Designing a minibinder against a bacterial GIY-YIG domain protein

A phenylalanine sits midway along an extended strand of the target, a bacterial GIY-YIG domain protein, its aromatic ring flanked in sequence by charged residues. The starting design, a minibinder of 68 residues, pairs its second strand with this stretch, backbone to backbone. Its first strand follows another target strand, and its third and fourth reach a target helix.

Target sequence: MVTQNGKEYHKYNTRLTDISAEFIGKLVVGFKKDFRQSYPNLETCLDNLEVLEFKREVLKVEFPGYDSVNVTWSELESLIKTTAWKTALENQKAVYLVVDTKTGKKYVGSAYGNDMLLGRWHNYIANGHGGNKLLKPLDFEYIKENFKYSILEIFKSSVDDEIIRNRESFWKEVLLTRTEFGYNDN

Starting binder: QKERLPVRFIFPNPEPDEVVIYYIRLLIPYLNKNGEPRSAIVDVTIPVAAEPGADTVVKDVTVEFDVD

Co-folded model of the target and the binder:
Amino acid sequence: MVTQNGKEYHKYNTRLTDISAEFIGKLVVGFKKDFRQSYPNLETCLDNLEVLEFKREVLKVEFPGYDSVNVTWSELESLIKTTAWKTALENQKAVYLVVDTKTGKKYVGSAYGNDMLLGRWHNYIANGHGGNKLLKPLDFEYIKENFKYSILEIFKSSVDDEIIRNRESFWKEVLLTRTEFGYNDN
Amino acid sequence: QKERLPVRFIFPNPEPDEVVIYYIRLLIPYLNKNGEPRSAIVDVTIPVAAEPGADTVVKDVTVEFDVD
């Protein structure tokens, strides 16, 4: 359906107003209030924003196995909150891979100690850069749009952290992440 | 030419072991460079997981679309 002359478009804060019961409480669409400075012509039209199609799919979440993790920032943000992913990551030592899909540049990191993989990846979700020097200059929206996350190697909790650091260095060398092809500063 | 629009979606809180994927088609009205009314159609895909203790989940999404 297109926006028509003189007829209302409605922002839905879903109440018992018009739609089948299956949509009640399911969708509200709105805008941040301060668009005027960037998009003045859009602001005058935005009261007419319409939802033309709305579909949803409910997935029971399972952890796919450490060797099969390959997720975007948006997917990880949602999956990391689920019980299956928390359980898999919260006590797992690993060397992991972050890929900038726009440029092909890569970052290799490791997780051990008190945070483990879950804590480390929560930092990437919270701020985008995980505290990493060469990722900090990147815009957070750029990271959200372009970054993917995978696991290169996992380790039992009894493995000495030095071994994990040596494996991290191995992967940095193999994947050239300390060069112009990556984001590792060391 | 591309424009970027921040849009806020508010979803029901799903079950704790679920992800709900929303596929949403938006009609976005705008005025082109000549002041003429136009519309853009944009598809967004939004995965939503449960937020413990919340009634709803808020997703702020930057929508990108072409304008003339």

All structures and outcomes here are computed rather than measured, with each effect judged by comparing predicted interfaces. Each step mutates the baseline, meaning the best design so far.

Q: Would tryptophan in place of the binder's Tyr30 help or hurt the predicted interaction with the target?

A: Neither, really. On the second strand, tyrosine only grazes the target's Leu42 and Cys45, and the larger ring does no more. The mutation is not kept.

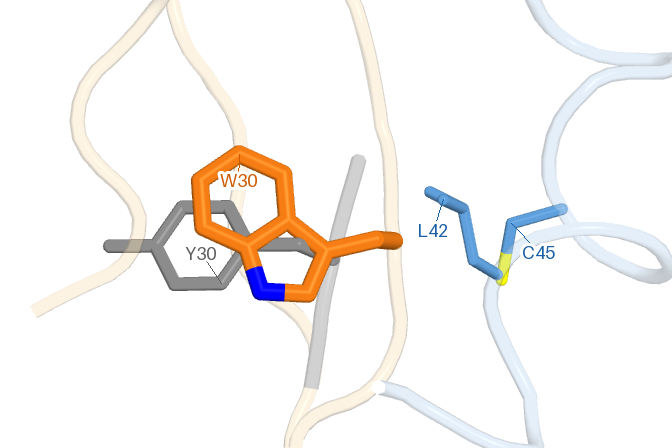
Tryptophan in place of Tyr30 near target Leu42 and Cys45, with the old side chain gray, the new one orange and target residues blue. Throughout, dashed lines are the polar contacts of just the one model drawn; the text counts only contacts that most of the models share.

Q: Are leucines in place of the binder's Ile24 and Ala49 an upgrade over the baseline for predicted binding?

A: No, they are a sideways move, and the baseline stands. At position 24 on the second strand, leucine rests against target Phe54 as isoleucine does. In the loop, Ala49 nestles against target Ser78 and Lys81, whereas leucine only brushes Ser78 and Thr82. The binder also loses Pro47's backbone hydrogen bond to target Ser78 and Lys59's salt bridge to target Glu77, at no evident net cost.

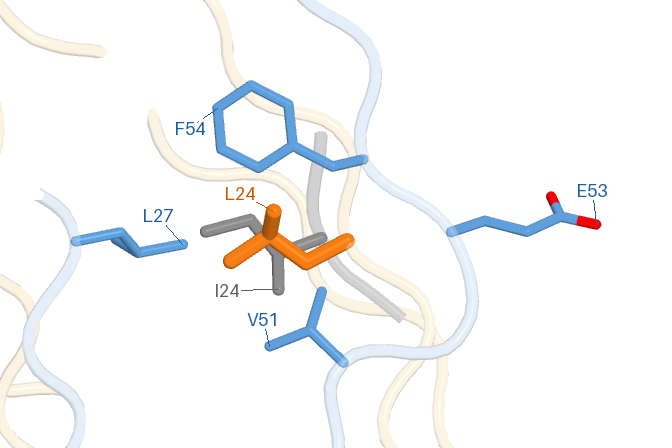
Leucine in place of Ile24, with target Leu27, Val51, Glu53 and Phe54.

Q: Briefly: serine in place of the binder's Asn32, and predicted binding?

A: No real effect. Neither of these polar side chains makes lasting contact with the target from this end of the second strand, which probably explains the indifference. Asparagine stays.

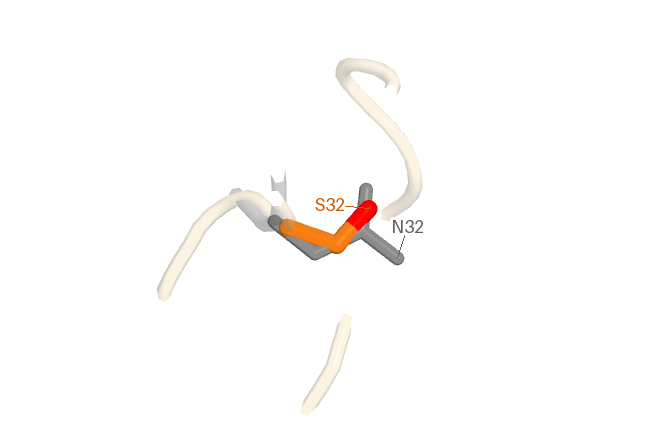
Serine in place of Asn32, with the old binder laid onto the new pose and no target residue near enough to draw.

Q: Would methionine in place of the binder's Ile28 help or hurt the modelled interaction?

A: Neither, so it is set aside. Both residues lean on target Leu49 from the second strand, suggesting that a flexible hydrophobic chain serves here about as well as a branched one.

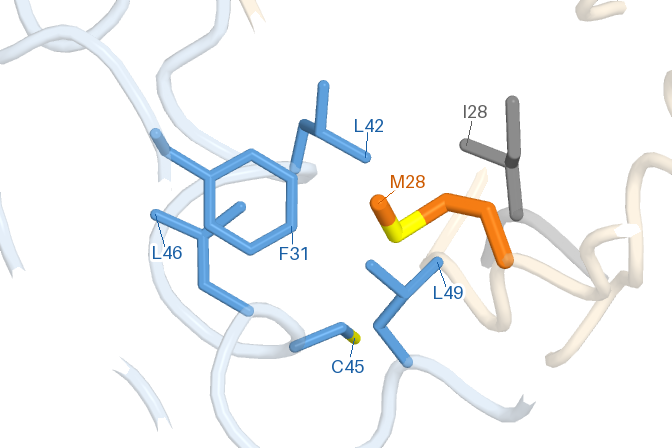
Methionine in place of Ile28, among target Phe31, Leu42, Cys45, Leu46 and Leu49.

Q: Are glycines in place of the binder's Leu27 and Leu31 an upgrade for predicted binding?

A: No, it's a sideways move, and both second-strand leucines stay. Position 27 gives up its packing against target Glu50 and Leu52 but keeps its backbone hydrogen bond to Glu50, while position 31 nearly loses touch with target Cys45. Strand pairing uses main-chain atoms, which may be why these side chains can be spared.

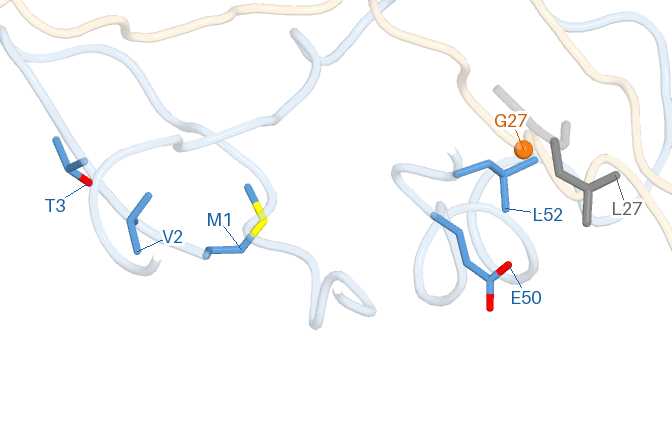
Glycine in place of the binder's Leu27, near target Glu50 and Leu52.

Q: Briefly: what does valine in place of the binder's Phe9 do to computed binding?

A: Nothing of note. On the first strand, phenylalanine lies against target Val29, while valine meets target Leu27 instead, and the binder's Ile10 gains a backbone hydrogen bond to target Lys26. The exchange appears roughly even, and the baseline is unchanged.

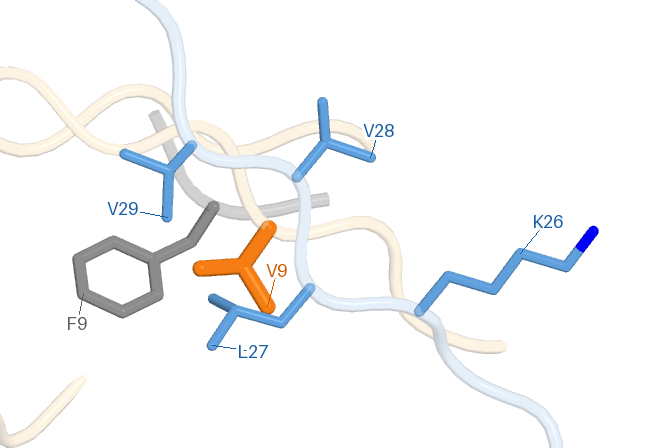
Valine in place of Phe9, beside target Lys26, Leu27, Val28 and Val29.

Q: Would leucine in place of the binder's Ile10, with arginine in place of its Tyr23, help or hurt the predicted interaction?

A: Neither, really. Leucine preserves the first strand's contact with target Val28. On the second strand, arginine keeps the backbone bond to target Lys55 but loses tyrosine's packing against it, and a hydrogen bond to target Glu57 becomes a salt bridge. The charge pair may simply offset the lost packing. Neither mutation is carried forward.

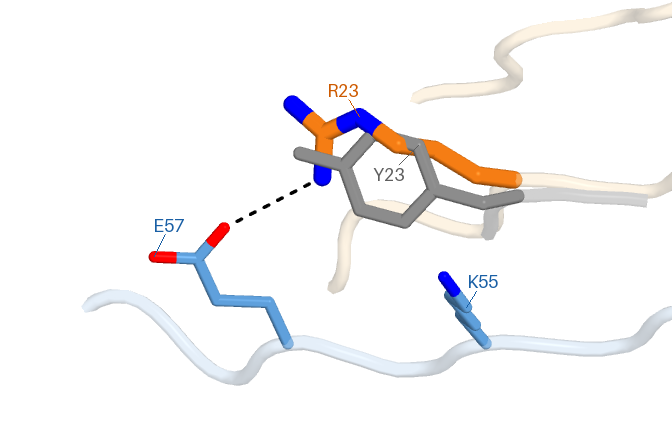
Arginine in place of Tyr23, with target Lys55 and Glu57.

Q: Is leucine in place of the binder's Asp17 an upgrade over the baseline for modelled binding?

A: No, it's a downgrade, and it is dropped. Asp17, in the loop before the second strand, makes a backbone hydrogen bond with target Val61. The variant cannot be placed reliably on the target, so its contacts are unknown. Leucine could in principle make the same backbone bond, which hints that aspartate's small, polar side chain matters to this loop.

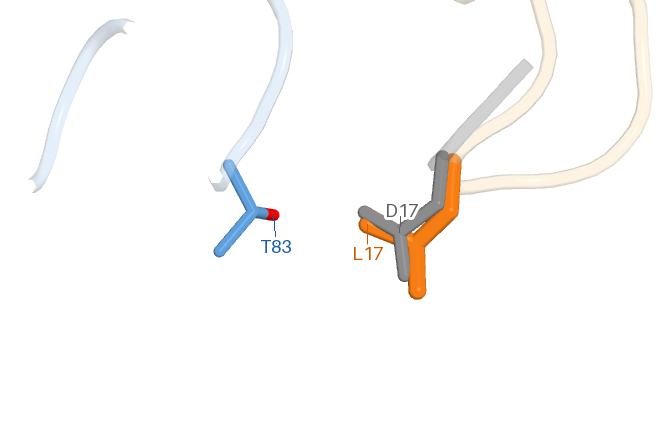
Leucine in place of Asp17 near target Thr83, with the variant laid onto the earlier design's pose.

Q: Briefly: glutamate in place of the binder's Ile24, threonine in place of its Ile28, and predicted binding?

A: The pair impairs it severely and is discarded. The isoleucines cover target Phe54 and Leu49, respectively, and with their replacements no trustworthy arrangement of the complex emerges. A likely reason is the cost of pulling charged or polar groups out of water and against hydrophobic side chains, though the blame cannot be divided between the mutations.

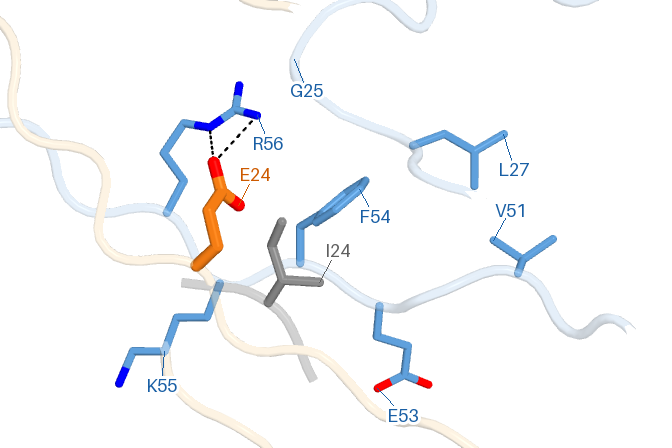
Glutamate in place of Ile24, with target residues including Leu27, Val51, Glu53 and Phe54.

Q: Would lysine in place of the binder's Leu27 help or hurt the computed interaction?

A: Neither, and leucine remains. Lysine retains the backbone bond to target Glu50 and the packing against target Glu50 and Leu52, and adds a salt bridge to Glu50. Since glycine is also tolerated here, the backbone seems to matter more than the side chain.

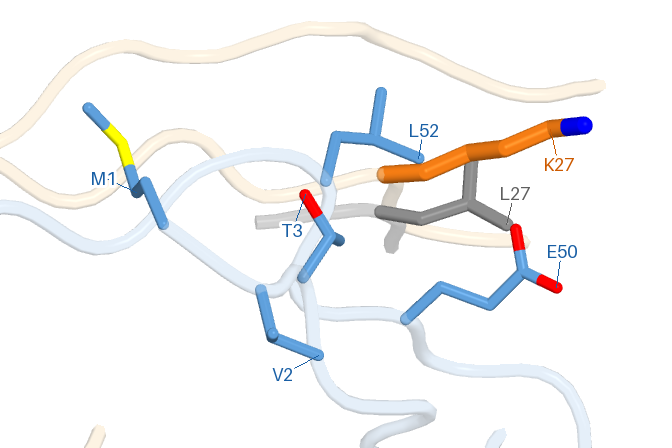
Lysine in place of the binder's Leu27, near target Glu50 and Leu52.

Q: Is valine in place of the binder's Ile24 an upgrade for predicted binding?

A: No, it's a sideways move that leaves the baseline as it is. Though smaller, valine still reaches target Phe54. Isoleucine, leucine and valine all make this contact, so hydrophobic character probably counts for more than exact shape.

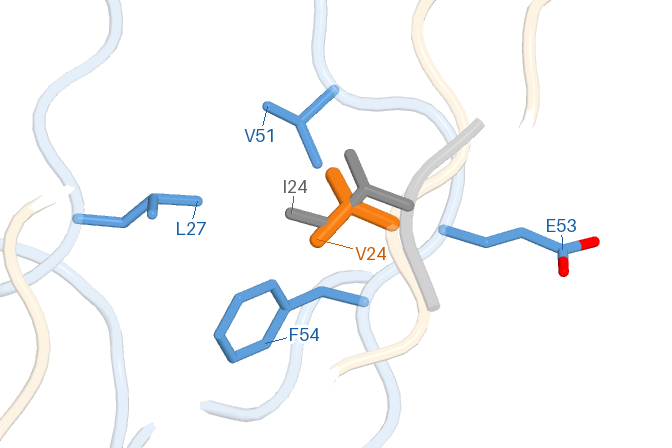
Valine in place of Ile24, with target Leu27, Val51, Glu53 and Phe54.

Q: Briefly: valine in place of the binder's Glu18, threonine in place of its Val58, and modelled binding?

A: No appreciable effect, so neither is adopted. Glu18, at the start of the second strand, touches target Val58 and Lys60 and forms a salt bridge with the lysine. Valine gives up that bridge and sits against target Val58 and Leu59. The binder's own position 58, on the fourth strand, has no persistent target contact before or after.

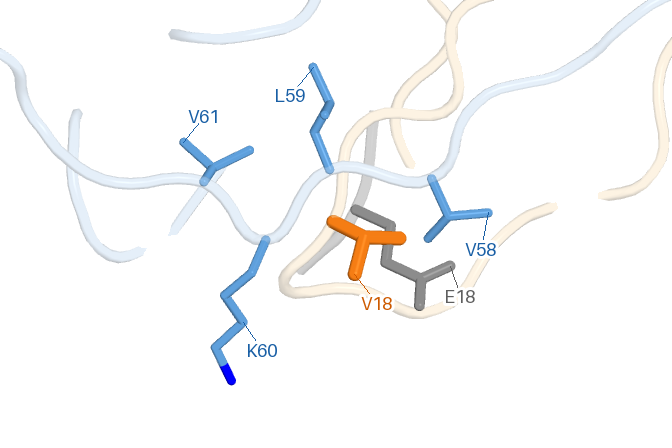
Valine in place of Glu18, beside target Val58, Leu59, Lys60 and Val61.

Q: Would histidine in place of the binder's Pro16, with tyrosine in place of its Val20, help or hurt the predicted interaction?

A: Hurt, and badly, so both are rejected. Pro16 skims target Thr82 and Thr83 from the loop, and Val20 fits against target Arg56 and Val58 from the second strand. The variant's placement is too uncertain to read contacts from. Tyrosine may be too bulky, or the loop may need proline's rigidity, but this step cannot tell these apart.

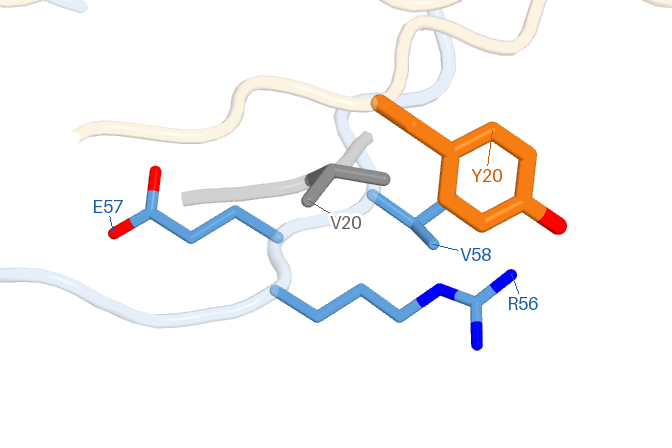
Tyrosine in place of Val20, with target Arg56, Glu57 and Val58.

Q: Are leucine in place of the binder's Val19 and phenylalanine in place of its Pro47 an upgrade for predicted binding?

A: Yes, a large upgrade, and this becomes the baseline. On the second strand, position 19 keeps its backbone bond to target Leu59, while its side chain shifts from target Val61 to Leu79 in the helix. On the third strand, Phe47 keeps proline's backbone hydrogen bond to target Ser78 and adds packing against Ser74 and Glu75 of the same helix. The binder's Lys59 and Thr62 also gain hydrogen bonds to target Ser78 and Glu141, respectively. Larger hydrophobic side chains plausibly fill space along the helix, but the credit belongs to the pair.

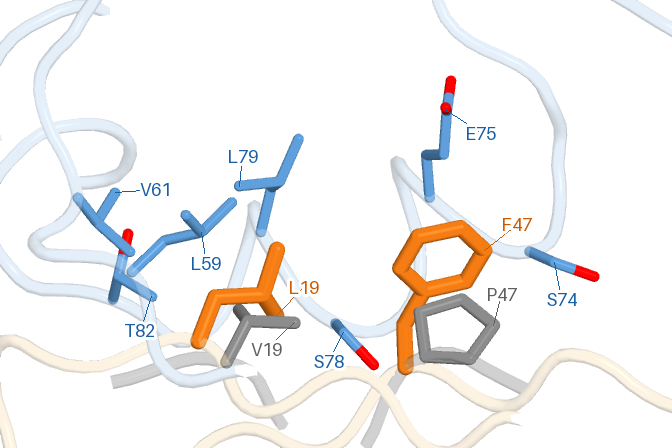
Leucine in place of Val19 and phenylalanine in place of Pro47, with target Leu59, Val61, Ser74, Glu75, Ser78 and Leu79.

Q: Briefly: valine in place of Glu18 on this new baseline, and predicted binding?

A: Improves it, and the mutation is carried forward. Both side chains contact target Val58. Elsewhere, the binder's Asp17 gains a hydrogen bond to the backbone of target Thr83 and its Phe9 reaches target Leu27, while its Pro12 and Phe65 lose contact with target Phe23 and Leu42.

The same mutation makes no difference in the earlier step, where it comes with threonine at binder position 58. One possible reason is that Glu18 in the newer baseline already lacks the salt bridge to target Lys60, so valine, which favors strands, has less to give up.

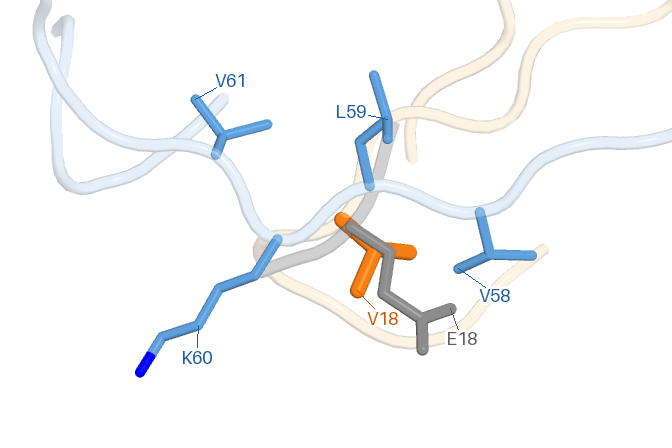
Valine in place of Glu18, alongside target Val58, Leu59, Lys60 and Val61.

Q: Would arginine in place of the binder's Ile21 help or hurt the modelled interaction?

A: Hurt, so isoleucine stays. Arginine keeps this second-strand position's backbone bond to target Glu57 and its contact with target Leu59, and adds a salt bridge to Glu57. However, the binder loses Tyr23's hydrogen bond to that glutamate, Asp17's backbone bond to target Val61 and Val20's packing against target Val58. Despite some new packing elsewhere, the long charged chain appears to unsettle its neighbors.

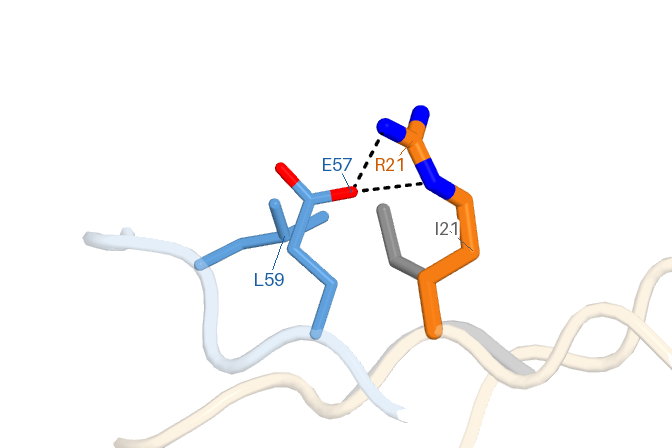
Arginine in place of Ile21, with target Glu57 and Leu59.

Q: Are glutamate in place of the binder's Val18 and arginine in place of its Pro29 an upgrade for computed binding?

A: No, they are a downgrade and are not kept. Position 18 still touches target Val58, but the binder's Asp17 loses its hydrogen bonding to target Thr83. Further along the second strand, Pro29 rests on target Cys45, Asn48 and Leu49. Arginine retains only Asn48 of these, adding a backbone bond to it and a salt bridge to target Glu50. Undoing the helpful valine could account for the decline, so arginine's own effect is unclear.

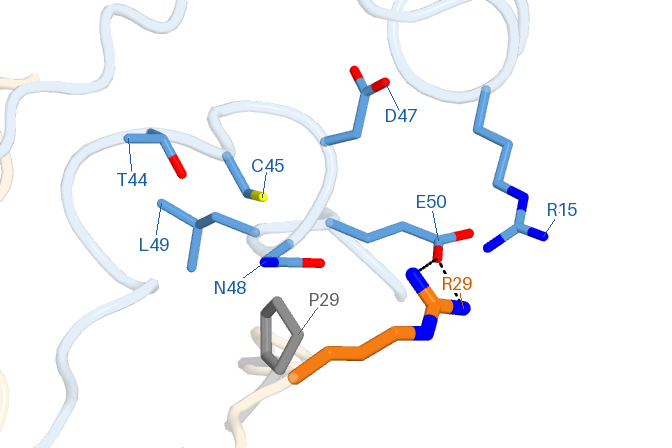
Arginine in place of Pro29, near target Cys45, Asn48, Leu49 and Glu50.

The best design overall carries leucine in place of Val19, phenylalanine in place of Pro47 and valine in place of Glu18. It is predicted to bind far better than the start, and its interface is modelled with confidence.

Final binder: QKERLPVRFIFPNPEPDVLVIYYIRLLIPYLNKNGEPRSAIVDVTIFVAAEPGADTVVKDVTVEFDVD

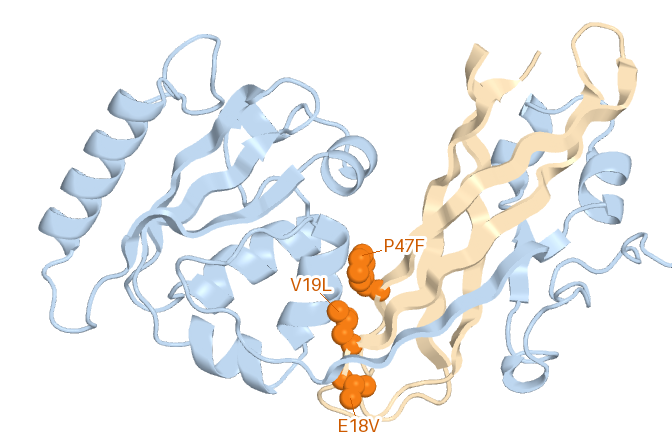
The whole final complex, with the target pale blue, the binder pale orange and side chains that differ from the start as orange spheres.

The predictions favor a binder whose second strand pairs along the target from Glu50 to Leu59, through the backbones of binder positions 19, 21, 23, 25 and 27, supported by a first strand paired with target Val28 and Gly30. On that frame, they favor the hydrophobic combination of Leu19 and Phe47 toward the target helix around Ser78, and with it valine at binder position 18. They also favor keeping the binder's Asp17 near target Val61 and Thr83, its Ile21 against target Leu59, an aliphatic side chain at position 24 against target Phe54, and isoleucine or methionine at position 28 against target Leu49.

The binder changes they disfavor are leucine at 17, arginine at 21, glutamate at 24 together with threonine at 28, and histidine at 16 together with tyrosine at 20. Binder positions 9, 27, 30 and 32 accept the substitutions tried without benefit. No step that adds a salt bridge to target Glu50 or Glu57 improves predicted binding, so preserving the strand pairing and its hydrophobic contacts looks more useful than adding charge.